The binder covered a stretch of β-sheet on a DUF1499 domain-containing protein from Exiguobacterium, where exposed aliphatic and aromatic side chains were bordered by polar and charged ones. All structures and outcomes here were computed, so they describe predicted interface quality and were never checked by experiment.

Target sequence: MGLKERLQKQLETSDTHKNEKLRTHYYAATAEMLFTGLEAAITRQQGTVKRVDQGRGELAFQASGLDGLATVIMVGSGRTAVDLFLHRDGLLGPDLEKWIESIYQDLDAAYRLKMIGTREIT

Starting minibinder, 77 residues: MSEEEERQRFQSLLAYQEFAENAYKEIFEKKANKKEIEEILDKYEKELLKYLLSQGISEDIAKEFASRIRSFSKVYN

The two are predicted to dock like this:
């Protein structure tokens, strides 16, 4: 990973992201389960959940030098999307890509992963 | 949920991701203050709603996804 990637101030997941590890993950899980998993994953990385709005599928959190938003959106039969939107103030914050990877790894261990971006997982 | 509703929700999510990414980028590139952030989010919410309706997405689904644009204000507090 080059220095320029480490200097980026924001990073978002999406279905079409060029980096496969940053493509939206879809789980066969309820939104309630995924909020529980997100809170655990964020806390494990020493973040603090600031606000949860389950009706809108939103979880706002912070960590040292990092602000984040997770969204949990049901799109179909057993397919609930988790997206992450991170912002870092300057060079003192954590690696945004590794933060997203770690959250998705934790969710993958707890719930059944159905899709990454548009690719189905068997 | 119906097969058509699922199709519309997938289509709306994809559009939401694109509009949200653009809003986020605009906020940071302009170093927007709190007033400007609210103006940017209002613009993208309205544009996403208009776009989804133009694509034949039901009003309820379109409003749901467009309203999610406002969630970015929580990141900047």
């Amino acid at each position: 990973m080059g220095l320029k990637e480490r200097l980026q101030k924001q990073l978002e997941t999406s279905d079409t992201h060029k980096n496969e590890k940053l493509r939206t993950h879809y789980y066969a899980a309820t939104a309630e389960m995924l909020f529980t998993g997100l809170e655990a994953a964020i806390t494990r990385q020493q973040g603090t959940v600031k606000r949860v709005d389950q009706g809108r599928g939103e979880l706002a959190f912070q960590a040292s030098g990092l602000d984040g938003l997770a969204t949990v959106i049901m799109v179909g039969s057993g397919r609930t999307a988790v997206d992450l939107f991170l912002h870092r103030d300057g060079l003192l914050g954590p690696d945004l890509e590794k933060w997203i990877e770690s959250i998705y790894q934790d969710l993958d261990a707890a719930y059944r992963l159905k899709m990454i971006g548009t690719r189905e997982i068997t | 949920m119906s097969e058509e509703e699922e199709r519309q929700r997938f289509q709306s999510l994809l559009a939401y991701q694109e509009f949200a990414e653009n809003a986020y980028k605009e906020i940071f590139e302009k170093k927007a203050n709190k007033k400007e952030i609210e103006e940017i989010l209002d613009k993208y919410e309205k544009e996403l709603l208009k776009y989804l309706l133009s694509q034949g997405i039901s009003e309820d689904i379109a409003k749901e996804f467009a309203s999610r644009i406002r969630s970015f204000s929580k990141v900047y507090n």

The binder met this surface with helices 1 and 3. Each step mutated the reference, meaning the best design so far, and was compared with it. Mutations were carried forward only when a variant became the new reference.

Step 1 made Y16F/F28I in helix 1. Binder Tyr16 had only grazed target Thr71, Ile73 and Phe85, while Phe28 had rested against target Gln10 and His87. The modelled interface deteriorated sharply, and the variant could not be placed reliably. The loss of the hydroxyl could not be separated from the loss of the ring.

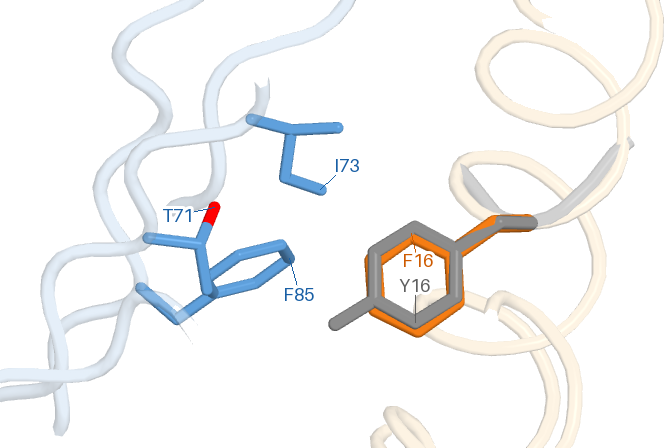
Y16F overlaid on the reference pose, with the old side chain gray, the new one orange and target Thr71, Ile73 and Phe85 blue. These views use one predicted model apiece and draw its polar contacts as dashes; the text follows the consensus of the predictions, so the two can differ.

Step 2, R68W, replaced a helix 3 arginine that had hydrogen-bonded to the backbone of target Arg56 and lain against target Ile73. Predicted affinity fell steeply, and no dependable pose emerged. A rigid indole probably could not reproduce the reach of a flexible chain with a charged tip.

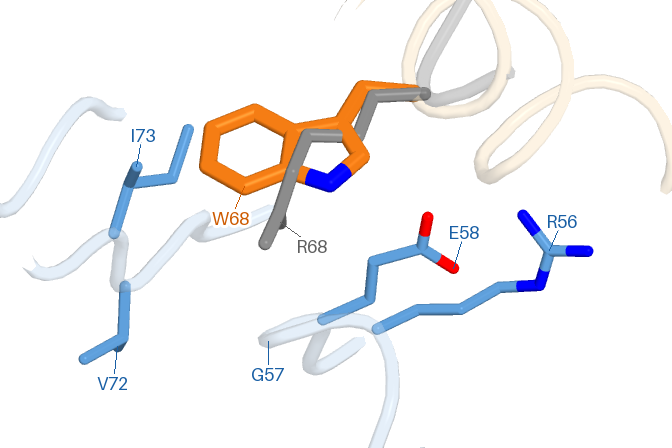
R68W on the reference pose, near target Arg56, Glu58 and Ile73.

Step 3 exchanged the same arginine for alanine, R68A. The variant was far inferior by the score and had no settled placement. Since a small residue fared as poorly as a large one, the missing arginine contacts seemed a likelier cause than crowding alone.

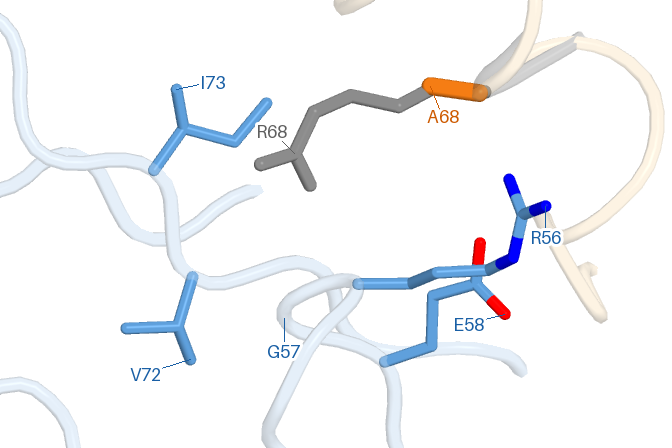
R68A on the reference pose, facing target Arg56, Glu58 and Ile73.

Step 4, Y24L/R68E, reversed that arginine's charge and replaced the helix 1 tyrosine lying against target Gln10 and Glu12. The pair was expected to reduce affinity greatly, and the binding mode became uncertain. Glutamate cannot donate a hydrogen bond to a backbone carbonyl and may have been repelled by target Glu58, though the leucine could also have contributed.

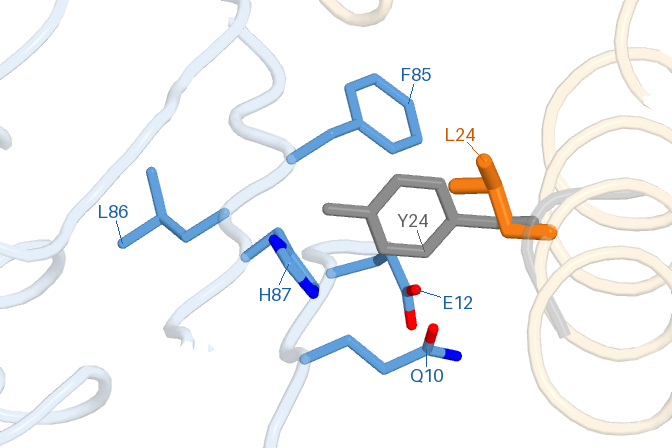
Y24L on the reference pose, beside target Gln10, Glu12 and Phe85.

In step 5, F28V alone removed the binder ring that had touched target Gln10 and His87. Predicted affinity dropped heavily, with no convincing pose. In this background, a short, β-branched valine may have failed to reach the target while also suiting the helix poorly.

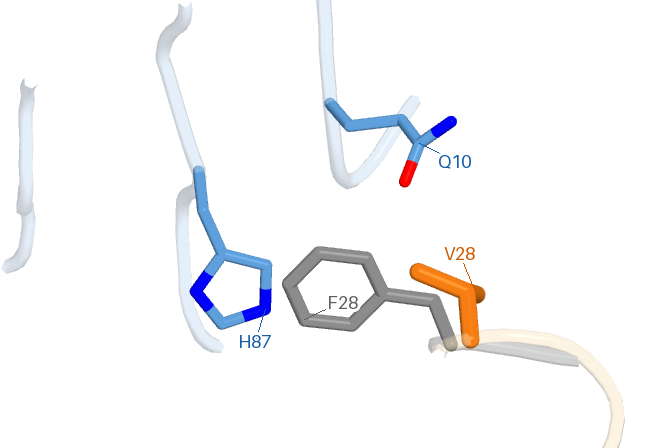
F28V on the reference pose, opposite target Gln10 and His87.

Step 6 combined E6R/F65L/K74M. Binder Glu6 had hydrogen-bonded to target Ser77, Phe65 had covered target Ile73, and Lys74 had formed salt bridges with target Asp53 and Glu58. The modelled interface deteriorated severely. With both helices altered and no trustworthy pose, no single mutation could be blamed.

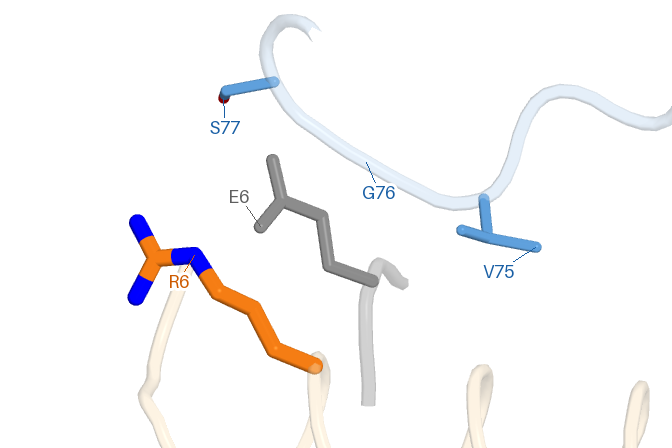
E6R on the reference pose, by target Val75, Gly76 and Ser77.

Step 7, R9F/F28S, changed binder Phe28 together with Arg9, which had hydrogen-bonded to the backbone of target Met74 and leaned on target Val75. By the score it was much inferior, and its placement was unresolved. Phenylalanine lacks a side-chain donor for that bond, but removing the ring at position 28 might have been enough.

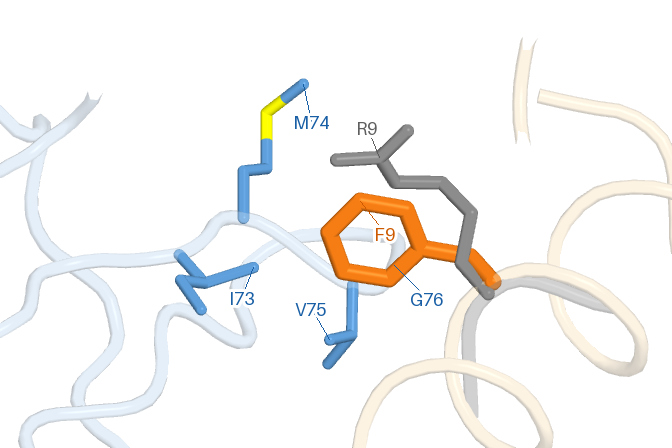
R9F on the reference pose, alongside target Met74 and Val75.

Step 8 made Q17K in the middle of helix 1. The glutamine had touched target Ser14 and hydrogen-bonded to target Thr24, Asp83 and the backbone of Asp15. Predicted affinity fell. Lysine kept the Thr24 bond and formed a salt bridge with Asp83, but lost the contacts with the target's Ser14 and Asp15. An amide, able both to donate and to accept hydrogen bonds, apparently fitted this polar cluster better.

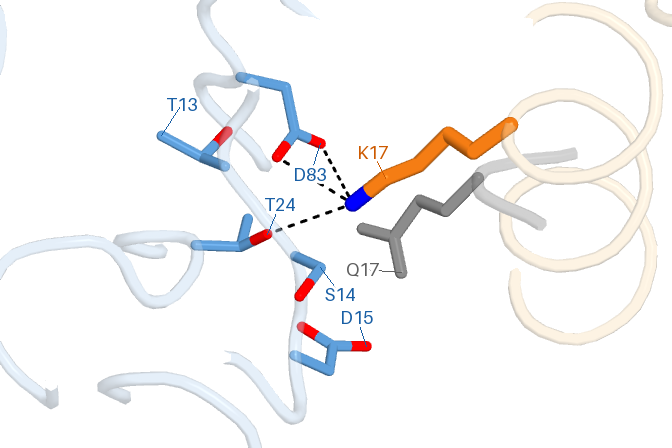
Q17K among target Ser14, Asp15, Thr24 and Asp83.

Step 9, R9L/F28V, again replaced the binder arginine at target Met74 and the ring at target Gln10. A large reduction in affinity was expected, and no reliable complex was obtained. F28V had done as much alone, so the result said little about leucine.

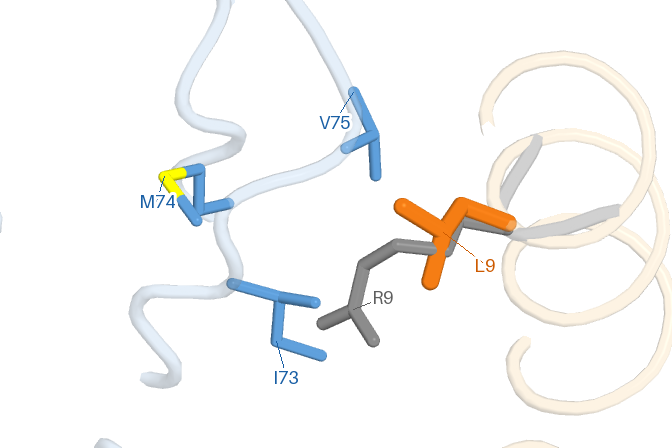
R9L on the reference pose, next to target Ile73, Met74 and Val75.

Step 10 introduced Y24R where the binder tyrosine had lain against target Gln10 and Glu12. The modelled interface improved greatly, and the variant became the reference. Arginine preserved those contacts, reached target Phe85 and formed a salt bridge with Glu12. Its long chain probably supplied the packing while its charge complemented the acid. Elsewhere, binder Ser71 gained a hydrogen bond to target Arg56, and binder Lys74 lost its bridge to target Asp53.

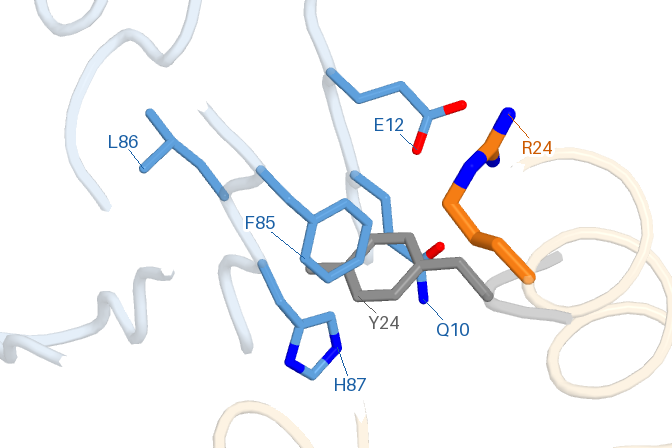
Y24R with target Gln10, Glu12 and Phe85.

Step 11 made E21H/R68K/R70Q. Binder Glu21 had sat near the like charge of target Glu12, Arg68 had held the target's Arg56 backbone, and Arg70 had only brushed that residue. Predicted affinity rose, and all three mutations entered the reference. His21 touched and hydrogen-bonded to target Glu12, Lys68 retained the arginine's contacts, and Gln70 made no lasting contact. Relief of the repulsion was a plausible reason, although it was not tested alone.

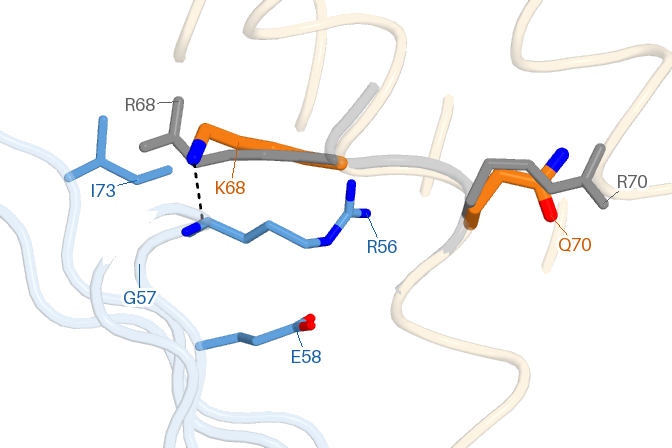
R68K and R70Q with target Arg56, Glu58 and Ile73.

Step 12, H21Y/K31G/Y76F, altered that histidine and two binder loop residues. Lys31 had lacked a steady partner, whereas Tyr76 had hydrogen-bonded to target Gln10 and rested on target Phe85 and His87. The variant was far inferior by the score. Tyr21 still touched target Glu12 but made no hydrogen bond, and Phe76 no longer engaged the target consistently. Those losses may have been responsible, as may a loop loosened by glycine.

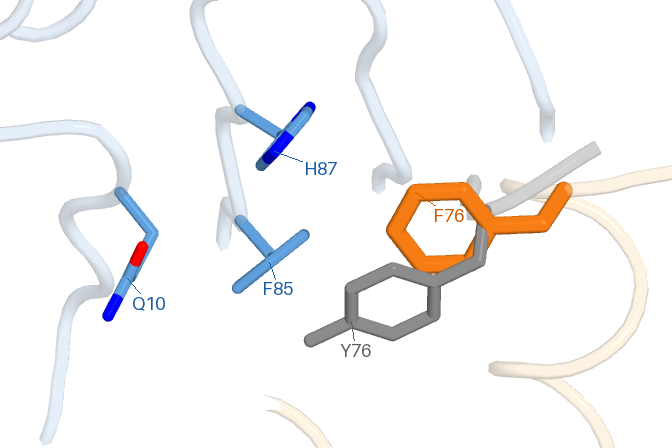
Y76F beside target Gln10, Phe85 and His87.

Step 13 made K68R/S71D/V75F in helix 3. Binder Lys68 had contacted target Arg56 and Ile73, Ser71 had hydrogen-bonded to target Arg56 and Glu58, and Val75 had nestled among target Asp67, Leu69, Phe85 and His87. Predicted affinity fell sharply. Arg68 kept the same contacts, while Asp71 gained a salt bridge to target Arg56 but sat close to the negative Glu58. Phe75 lost target Leu69 and Phe85, and binder Tyr76 lost its bond to target Gln10. Repulsion and excess bulk were both possible causes.

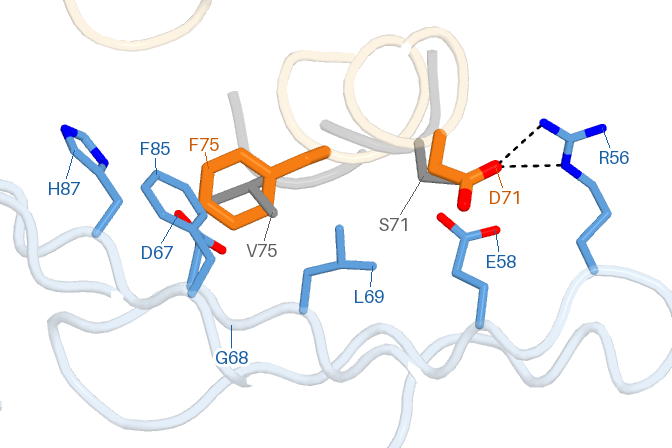
V75F and S71D with target Arg56, Glu58, Asp67, Leu69 and Phe85.

Step 14 was F10R/F28N/F72Y. These binder rings had lain, respectively, against target Tyr26 and Met115, Gln8 and Gln10, and Leu69 and Phe85. Predicted affinity was essentially unchanged, so the reference stayed. Arg10 kept target Tyr26 and paired with target Asp15, Asn28 only skimmed target Gln10, and Tyr72 packed as before. The ring at position 28 seemed less necessary in this background, unless the other mutations offset its loss.

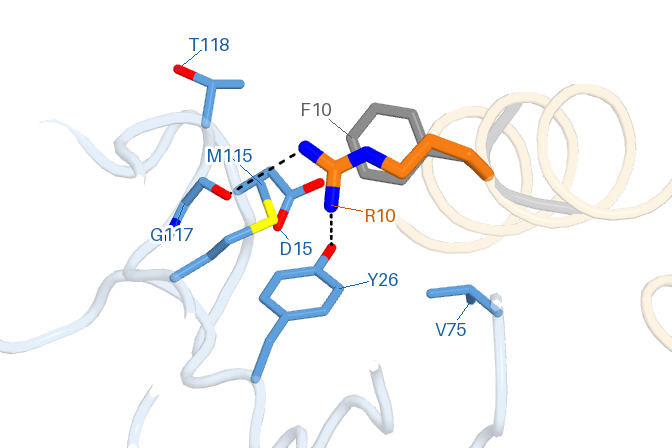
F10R near target Asp15, Tyr26 and Met115.

Step 15, E6W/K31T/V75A, changed the binder glutamate at target Gly76 and Ser77, the unengaged loop lysine, and the valine over target Leu69 and Phe85. The modelled interface deteriorated badly, leaving no credible pose. Losing the glutamate's hydrogen bond or the valine's packing could each have mattered.

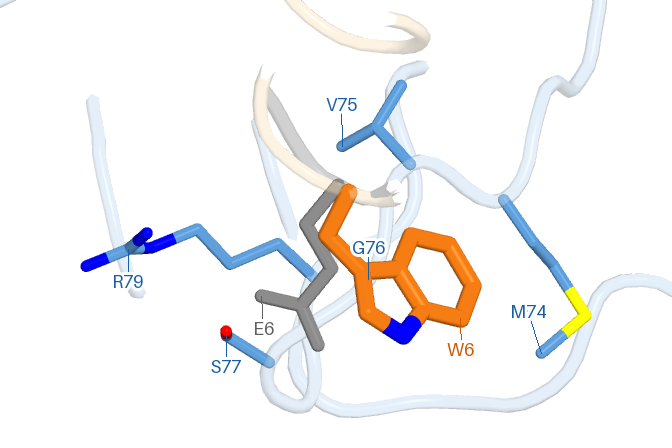
E6W on the reference pose, near target Gly76, Ser77 and Arg79.

Step 16 made L14R/F28E in helix 1, where Leu14 had touched target Asp15 and Phe28 had touched target Gln8 and Gln10. The pair was expected to enhance affinity and was carried into the reference. Arg14 added a salt bridge to its contact with target Asp15, and Glu28 still lay against target Gln10. Giving the acid a charged partner probably helped, but neither mutation was isolated.

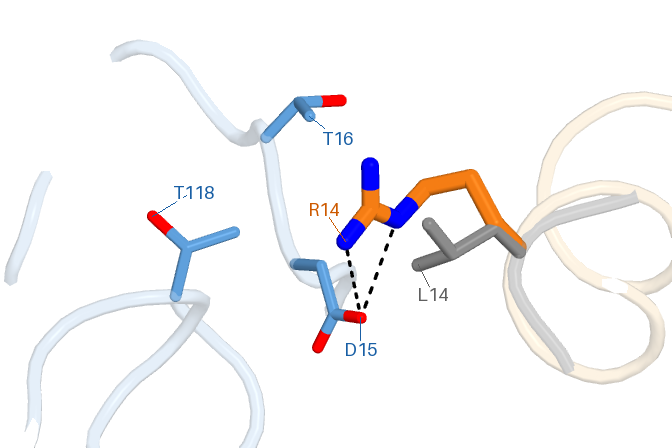
L14R with target Asp15, Thr16 and Thr118.

Step 17, Q17R/E28L, replaced the binder glutamine bonded to target Asp15, Thr24 and Asp83, along with the glutamate at target Gln10. The result was inferior by the score. Leu28 kept the Gln10 contact, and Arg17 formed salt bridges with target Asp15 and Asp83, but binder Arg14 lost its hold on Asp15. The neighbouring arginines may have competed, and as in step 8, a long cation seemed a poor substitute for the amide.

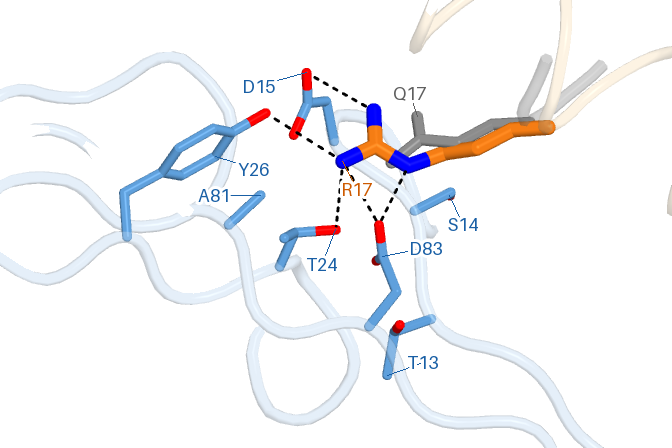
Q17R among target Asp15, Thr24, Tyr26 and Asp83.

In step 18, F10K replaced a binder ring that had contacted target Tyr26, Val75, Arg79 and Met115. Predicted affinity held about level, and the reference was retained. Lysine made only glancing contact with target Met115, so the contacts did not explain why the change cost so little.

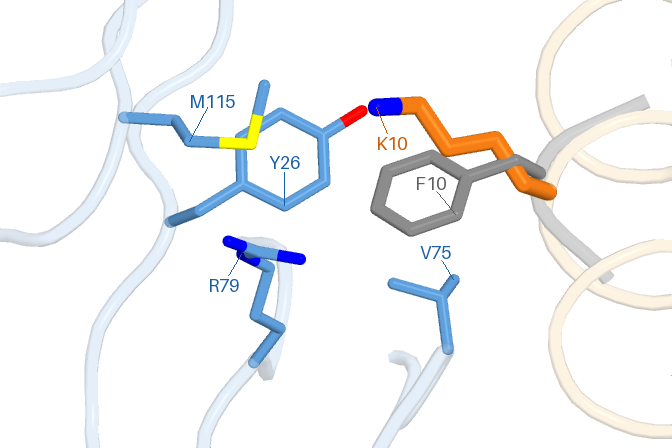
F10K facing target Tyr26, Val75, Arg79 and Met115.

Step 19, L13A, shortened the helix 1 leucine that had rested on target Tyr26 and Val75. The modelled interface deteriorated greatly. Alanine lost Tyr26 and scarcely reached Val75, probably leaving a gap over this hydrophobic patch.

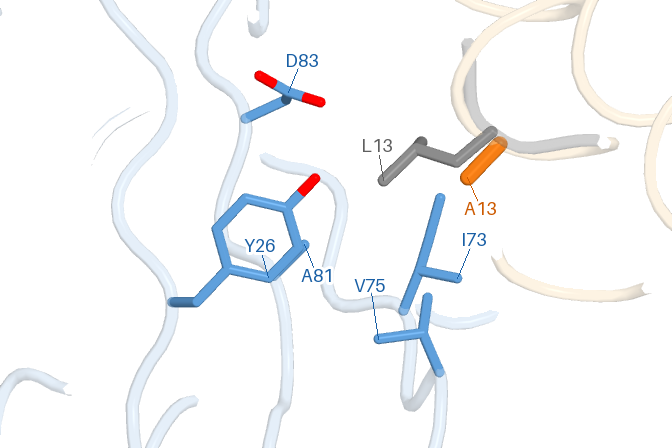
L13A with target Tyr26, Ile73 and Val75.

The best design overall came from step 16. It carried L14R/E21H/Y24R/F28E/R68K/R70Q, was far superior to the start by the score, and had a confidently predicted interface.

Final sequence: MSEEEERQRFQSLRAYQEFAHNARKEIEEKKANKKEIEEILDKYEKELLKYLLSQGISEDIAKEFASKIQSFSKVYN

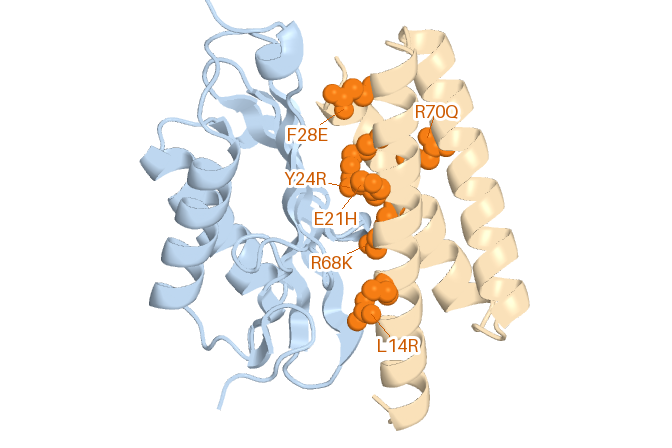
The whole final complex, with the target pale blue, the binder pale orange and side chains that differ from the start as orange spheres.

Taken together, the predictions favored a binder that covered the sheet's hydrophobic residues and complemented the acids beside them. On helix 1, the clearest support was for a leucine-sized side chain at position 13, a neutral amide at 17, and arginine at 24 opposite target Glu12. Combined mutations also supported a cation at 14 for target Asp15 and a hydrogen-bonding histidine in place of an acid at 21. Binder position 10 tolerated long cations, and position 28 accepted polar residues in later backgrounds, although valine there was very costly in the starting one.

On helix 3, the predictions favored arginine or lysine at position 68, reaching past target Ile73 to the Arg56 backbone. Less directly, they supported keeping binder Ser71 small and polar, Val75 compact and hydrophobic, position 72 aromatic, and the hydrogen bonds of Glu6, Arg9 and Tyr76 elsewhere in the binder. They argued against trimming Leu13, placing a cation at 17, or giving position 68 a tiny, aromatic or acidic side chain.